A binder for this PAS domain-containing protein from Rhodospirillales faces a site of mixed chemistry. Aromatic, aliphatic and proline side chains lie among charges of both signs, so the binder must cover nonpolar surface without leaving polar groups stranded away from water. All structures and binding effects here are computed, not measured, and may be mistaken.

Target sequence: MIVDLSEITDSEIHEFVAYWSSVKGEAFAPTWKQFNLPKLNPKLVPYVIVADAVYDPSGREVIDFVIRFWGTGQTEWKGADKTGKRTRDFPQYRGPEGWEEYLRVVQEKRPIASRDTVYRAQYGKRVNIEQIQVRAPLSDDGVNVTKVATFGCWSKV

Starting minibinder, 93 residues: SKEEEKREKEIEKAIKEVDELIDKVTFMINFNLLKDEKKKKDVKKKLKKALSVLIEKLSDLIDSPKRTEKENYLFKKLVFLKDKVIELLEKLN

Backbone model:
Amino acid sequence: MIVDLSEITDSEIHEFVAYWSSVKGEAFAPTWKQFNLPKLNPKLVPYVIVADAVYDPSGREVIDFVIRFWGTGQTEWKGADKTGKRTRDFPQYRGPEGWEEYLRVVQEKRPIASRDTVYRAQYGKRVNIEQIQVRAPLSDDGVNVTKVATFGCWSKV
Amino acid sequence: SKEEEKREKEIEKAIKEVDELIDKVTFMINFNLLKDEKKKKDVKKKLKKALSVLIEKLSDLIDSPKRTEKENYLFKKLVFLKDKVIELLEKLN
């Protein structure tokens, strides 16, 4: 569920947003080059996903996302590495919430936080895991959201 | 095509160079050869540059229309190397 970033107390979420804010200058979002993923704190990089926003031919509406980068830690929590895959290929397996979160970033042109409970089997028992994610815009043209960078963290509840 | 062959050669060169870097860094870690902070910083810098190169080469293939069987193989190799570089950077953090 989408939540206000101010409700999130996780320090790594705020570290990711602080990095994103530090590299954007006066624009609403950094460019892909300014974001410069390899310079991000190495502890965070495994939990990053970057997706390209795909616009319709008019350039007005986002119709898909294509995964540009998929961190190893995201694979641990979400399954297979989806680099190069379209988010449309998987929306029906994840439900509409993933699409809404990406779309909200494009619409609002700011970081969007989400909090969800996910279930994981561990040692033959179900464990409730809190998933906290933040999705931040990147913009190569200073006008449109051209990419969305996601950082996530997971903790036992 | 001639453009596809050039792209494939550049990717193969990048894979070879990153493979060699991974082997060297893995050896250094396994034998405790990165105690010097300056040397460790230099290795981290090389790994970050390697990650940037791998992201770029993956992007070249993602942006291509239909990939050849060789390019599908190269894509899988690039993903594997990206994961290894991320792992090494995390270990050296």

The binder presents its second and third helices to the target. Each design makes substitutions in the parent sequence, the best binder so far, and is compared with it. Substituted residues always belong to the binder.

## Design 1

Leu51 to Gln and Phe75 to Ala change residues that rest against target Pro38 and Thr83, respectively. Predicted binding is much weaker, and no reliable complex emerges. Adding an amide at one nonpolar contact and removing a ring at another probably costs hydrophobic burial, though the two effects cannot be separated.

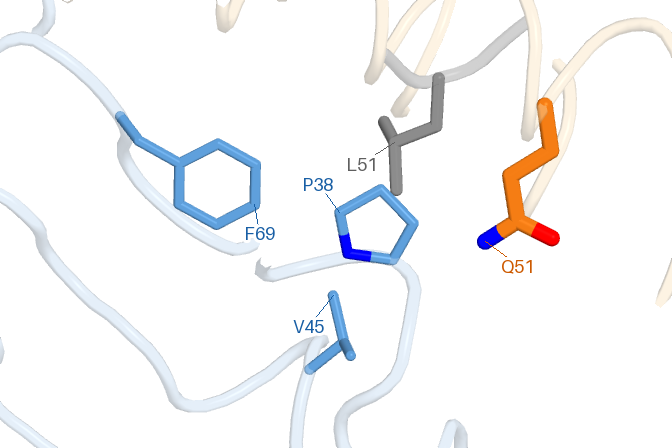
Leu51 to Gln near target Pro38, Val45 and Phe69, with the old side chain gray, the new one orange and target residues blue. Throughout, dashed lines are the polar contacts of just the one model drawn; the text counts only contacts that most of the models share.

## Design 2

The substitutions are Lys48 to Ile, Ile62 to Asp and Phe75 to Ser. In the parent, Lys48 touches target Pro38, Ile62 lies against Arg68 and Gly84, and Phe75 meets Thr83. The calculation strongly disfavors this design and cannot place it with confidence. Aspartate might pair with arginine, but trading two hydrophobic side chains for small polar ones plausibly loses too much packing.

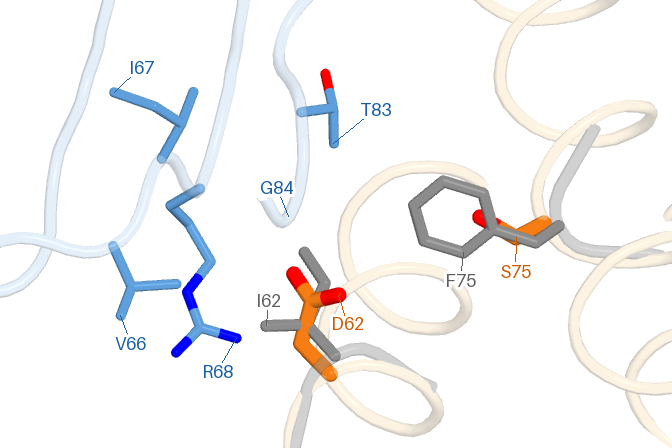
Ile62 to Asp and Phe75 to Ser, overlaid on the parent's pose near target Arg68, Thr83 and Gly84.

## Design 3

Ser59 to Asp replaces a hydrogen-bonding partner of target Arg68, while Asn93 to Thr changes the terminal residue beside target Pro42 and Lys43. Predicted binding is stronger, and this becomes the parent sequence.

Asp59 forms a salt bridge with Arg68 and both hydrogen-bonds to and packs against target Trp32. Thr93 keeps the old contacts. Binder Ile55 gains Trp32 and Pro38, while Lys48 draws away from Pro38 and Ile62 from Gly84. A carboxylate serving two partners is the likeliest benefit, although it is not tested alone.

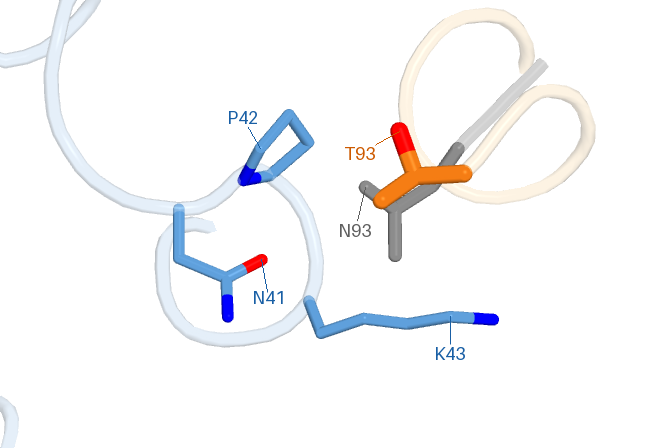
Asn93 to Thr beside target Asn41, Pro42 and Lys43.

## Design 4

Ile62, against target Arg68, and Phe75, against target Thr83, both become Gln. The result is far weaker predicted binding. Gln62 still lies on Arg68 and adds a hydrogen bond to the target's Ile67 backbone, but Gln75 only grazes Thr83. The extra bond apparently does not repay the lost nonpolar surface.

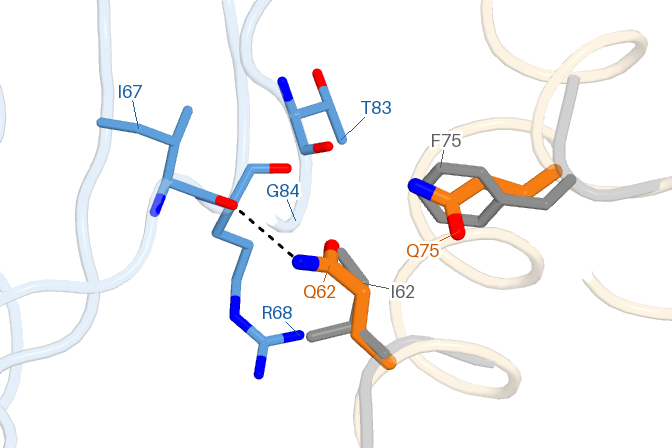
Ile62 to Gln and Phe75 to Gln near target Ile67, Arg68 and Thr83.

## Design 5

This design combines Lys48 to Val, Asp63 to Glu and Phe75 to Tyr. Lys48 only brushes target Pro38 and Pro42, Asp63 pairs with Arg68, and Phe75 covers Thr83. The combination is disfavored by the calculation. Val48 reaches target Pro38 and Lys39, and Glu63 keeps the salt bridge, but Tyr75 holds no lasting contact. Losing the Thr83 contact is the most visible explanation.

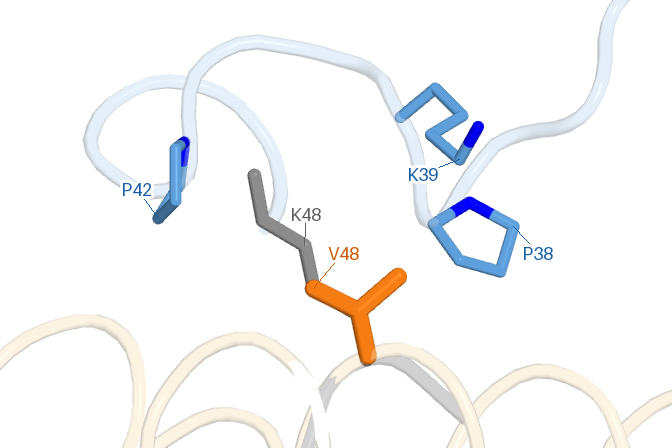
Lys48 to Val near target Pro38, Lys39 and Pro42.

## Design 6

Leu51 to Asn, Asp59 to Asn and Ile62 to Ser all fall on the second helix. The old residues contact target Pro38, Trp32 with Arg68, and Arg68, respectively. Predicted binding is much weaker, with no dependable pose. Neutral Asn59 cannot form a salt bridge, and two hydrophobic contacts turn polar at the same time, so any of the three could be responsible.

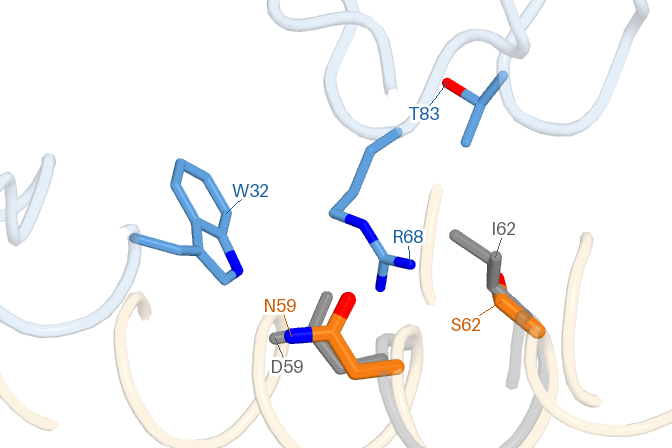
Asp59 to Asn and Ile62 to Ser, overlaid on the parent's pose near target Trp32, Arg68 and Thr83.

## Design 7

Leu51 to Trp enlarges the residue on target Pro38, and Asp59 to Glu lengthens the acid that engages target Trp32 and Arg68. The calculation heavily disfavors the pair and finds no trustworthy arrangement. Hydrophobicity and charge are retained, which points to shape: the indole may be too bulky, or the longer acid may overshoot its partners.

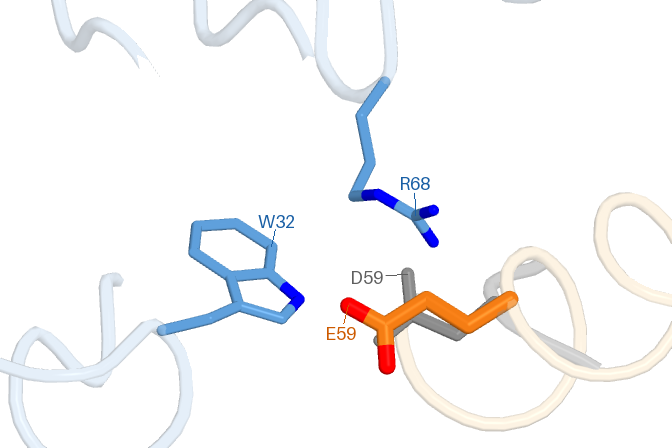
Asp59 to Glu, overlaid on the parent's pose near target Trp32 and Arg68.

## Design 8

Leu51 becomes Phe, Ser52 becomes Gly and Leu58 becomes Arg. Beforehand, Leu51 sits on target Pro38, Ser52 scarcely reaches it, and Leu58 has no regular partner. The calculation favors this design, which takes over as the parent sequence.

Phe51 spans target Leu37, Pro38, Val45 and Phe69, and Arg58 hydrogen-bonds to the backbone of target Arg68. Gly52 remains marginal. Binder Ile55 exchanges Phe69 for Leu37, and Leu89 meets target Pro42. A flat ring covering the hydrophobic patch and a long donor reaching the backbone could both contribute.

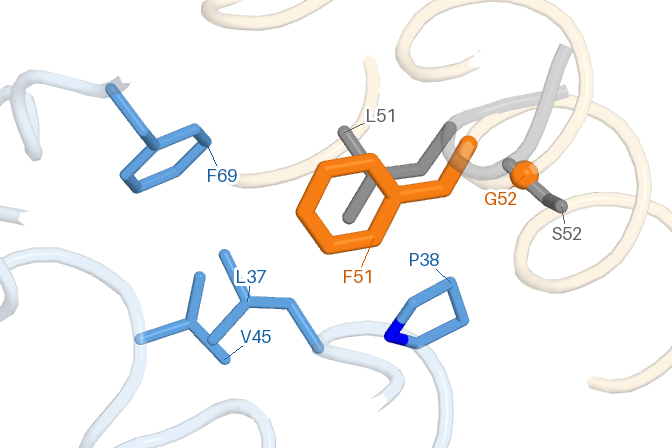
Leu51 to Phe and Ser52 to Gly near target Leu37, Pro38, Val45 and Phe69.

## Design 9

Here the substitutions are Ile55 to Phe, Val79 to Tyr and Ile86 to Glu. Ile55 contacts target Trp32, Leu37 and Pro38, Val79 grazes Asp81, and Ile86 covers Val45, Pro46 and Phe69. Predicted binding becomes far weaker.

Phe55 adds Phe69, and Tyr79 hydrogen-bonds to Asp81. Glu86 keeps Val45 and bonds to the target's Thr72 backbone but leaves Pro46 and Phe69. Binder Lys82 loses its salt bridge to Asp81, Phe51 loses Leu37, and Phe75 loses Thr83. A charge on the hydrophobic patch, together with added bulk, probably unsettles the existing fit.

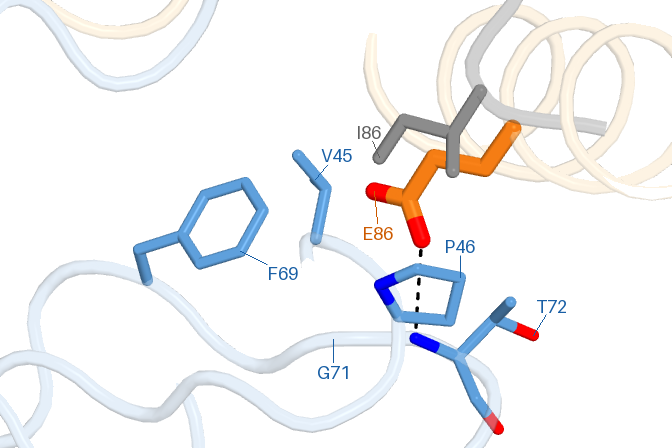
Ile86 to Glu among target Val45, Pro46, Phe69 and Thr72.

## Design 10

Lys48 to Arg, Phe51 to Tyr and Asp83 to Asn are made together. Lys48 skims target Pro38 and Pro42, Phe51 covers the patch around Pro38 and Phe69, and Asp83 touches Thr72 close to the like charge of target Asp81. The design is strongly disfavored by the calculation, and its placement is uncertain. Any relief of charge repulsion seems outweighed, perhaps by the cost of burying a hydroxyl at position 51.

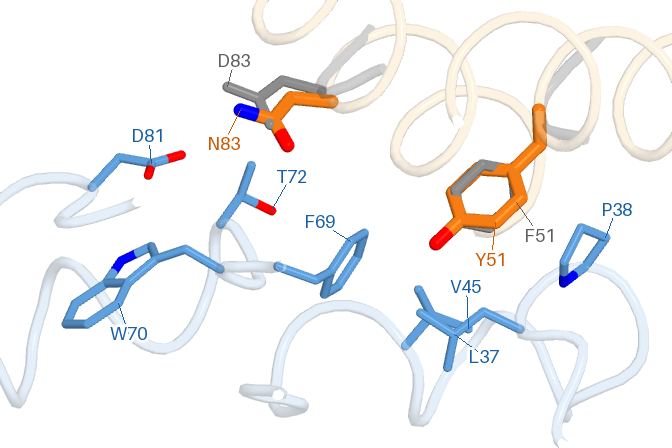
Phe51 to Tyr and Asp83 to Asn, overlaid on the parent's pose near target Pro38, Phe69, Thr72 and Asp81.

## Design 11

Phe51 on the hydrophobic patch and Asp63, a salt-bridge partner of target Arg68, both change to Tyr. Predicted binding is again much weaker, without a credible complex. The hydroxyl at 51 remains a suspect, but removing the ion pair offers a second explanation.

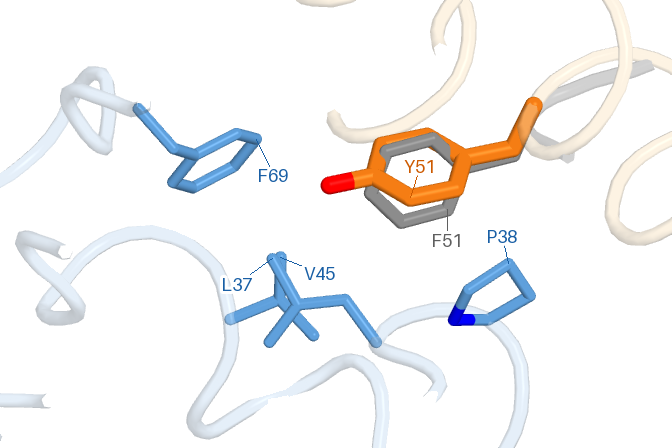
Phe51 to Tyr, overlaid on the parent's pose near target Leu37, Pro38, Val45 and Phe69.

## Design 12

Lys48 to Tyr and Phe51 to Tyr change the residues at the edge of and on the patch around target Pro38, while Ile62 to Asn changes a contact with target Arg68. The calculation disfavors this by a wide margin and settles on no pose. Tyr51 has now fared badly in three combinations, suggesting that the patch cannot satisfy its hydroxyl, although polar Asn62 may also hurt.

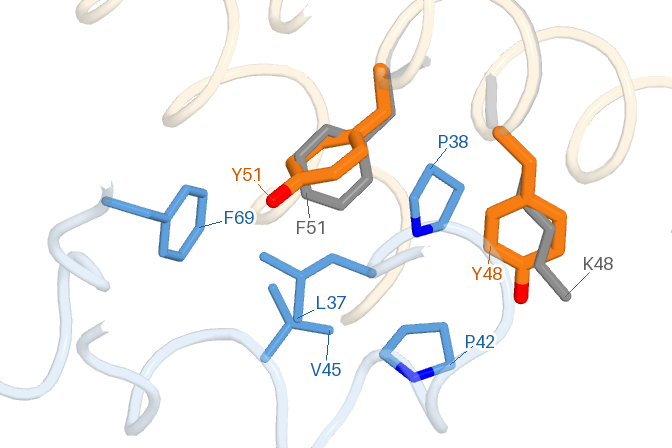
Phe51 to Tyr and Lys48 to Tyr, overlaid on the parent's pose near target Pro38, Pro42 and Phe69.

## Design 13

Lys49 becomes Glu, Ile55 becomes Leu and Val79 becomes Lys. Lys49 has no stable contact, Ile55 lies on target Trp32, Leu37 and Pro38, and Val79 hardly reaches target Asp81. Stronger predicted binding makes this the parent sequence.

Leu55 now rests on target Pro38 and Phe69, Lys79 lies against Asp81, and Glu49 stays out of contact. A positive charge near Asp81 is plausibly helpful, though no salt bridge from Lys79 is modelled and the credit cannot be divided.

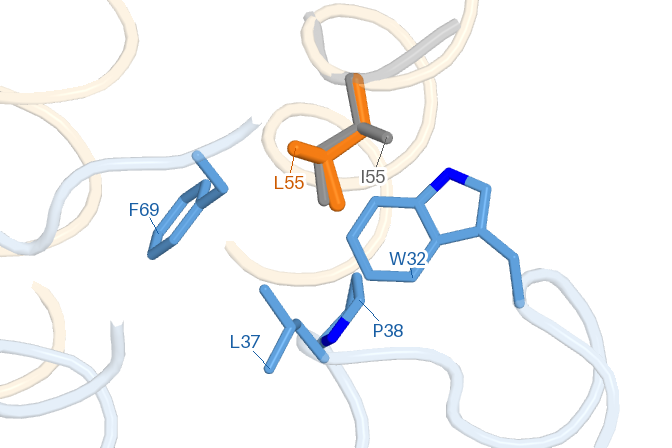
Ile55 to Leu near target Trp32, Leu37, Pro38 and Phe69.

## Design 14

Arg58 to Ile replaces the donor to the target's Arg68 backbone, and Asp59 to Gln replaces the acid engaging Trp32 and Arg68. Predicted binding is far weaker. The binder adopts a different pose, with Ile58 on target Phe69 and Gln59 hydrogen-bonded to the backbone of Trp32 and Leu37. Both lose their links to Arg68, which suggests that those links help set the helix in position.

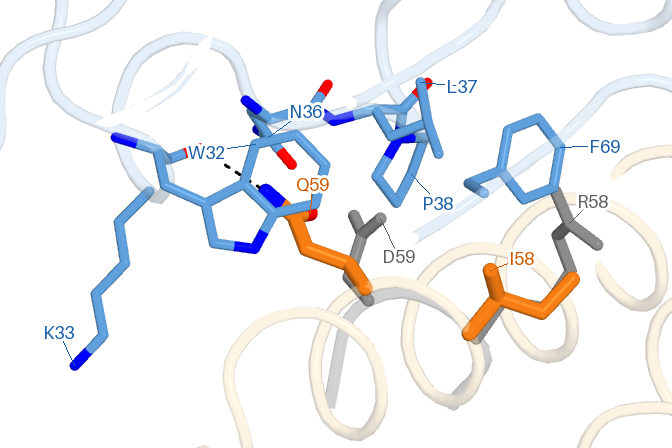
Asp59 to Gln and Arg58 to Ile, with the parent overlaid on the new pose near target Trp32, Asn36, Leu37 and Phe69.

## Design 15

Phe75 to His, Lys82 to Met and Leu89 to Trp alter the third helix. Phe75 touches target Thr83 and Leu89 touches Pro42. Lys82 lies along target Phe69, hydrogen-bonds to the Trp70 backbone and pairs with Asp81. The calculation strongly disfavors the design, leaving its binding mode unresolved. Methionine can imitate lysine's hydrocarbon stem but not its charged tip, a likely cost alongside the two new rings.

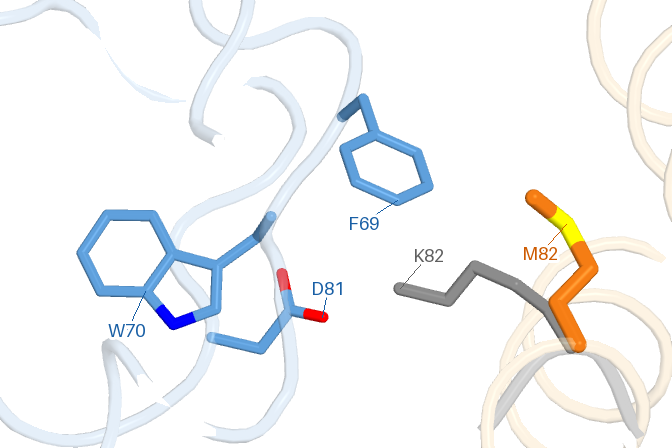
Lys82 to Met, overlaid on the parent's pose near target Phe69, Trp70 and Asp81.

## Design 16

Leu55 returns to Ile, Phe75 becomes Met and Glu90 becomes Val. In the parent these contact target Pro38 and Phe69, Thr83, and Lys43 through a backbone hydrogen bond, respectively. Predicted binding is essentially unchanged, and the parent is kept.

Ile55 regains Trp32 and Leu37, Met75 only brushes Thr83, and Val90 meets target Pro46. Gains and losses may cancel. Because a faint Thr83 contact is tolerated here, its loss may not fully explain the earlier results at position 75, where nonpolar character could matter more.

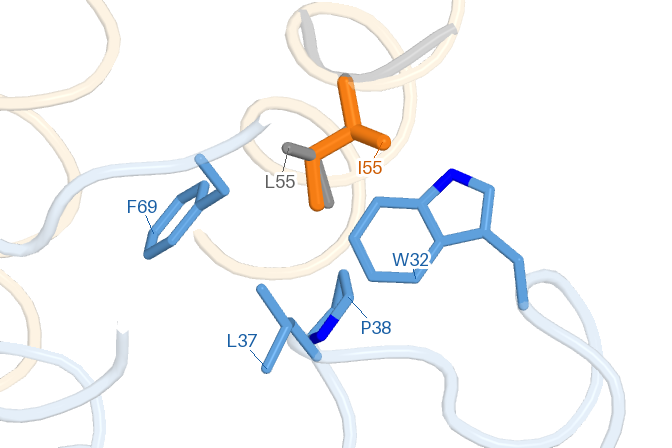
Leu55 to Ile near target Trp32, Leu37, Pro38 and Phe69.

## The final design and the target's preferences

Design 13 is the best overall, with a confidently modelled interface and much stronger predicted binding than the start. It carries the substitutions of designs 3, 8 and 13.

Final sequence: SKEEEKREKEIEKAIKEVDELIDKVTFMINFNLLKDEKKKKDVKKKLKEAFGVLLEKRDDLIDSPKRTEKENYLFKKLKFLKDKVIELLEKLT

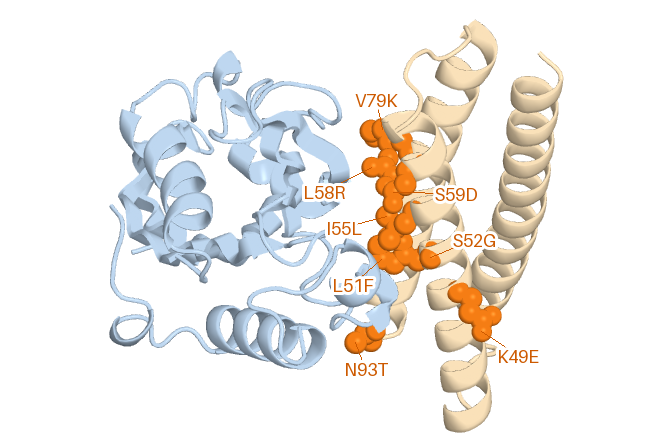
The final complex, with the target pale blue, the binder pale orange and side chains that differ from the start as orange spheres.

Since substitutions always come in groups, preferences at single positions are inferences. The predictions favor nonpolar cover for target Leu37, Pro38, Val45, Pro46 and Phe69, supplied by binder Phe51, Leu or Ile at 55, and Ile86. They also favor hydrophobic side chains on the other flank: Ile62 against target Arg68, and Phe, or possibly Met, at 75 near target Thr83.

The favored polar contacts center on two target charges. Arg68 takes salt bridges from binder Asp59 and Asp63 and a backbone hydrogen bond from Arg58, with Asp59 also engaging target Trp32. Asp81 suits lysines at binder positions 79 and 82, the latter also reaching the target's Trp70 backbone.

The calculation disfavors designs with polar side chains at 51, 62, 75 or 86, with Tyr or Trp at 51, with a neutral or longer replacement for Asp59, or without Lys82. New hydrogen bonds do not appear to compensate for giving up hydrophobic packing or an established salt bridge.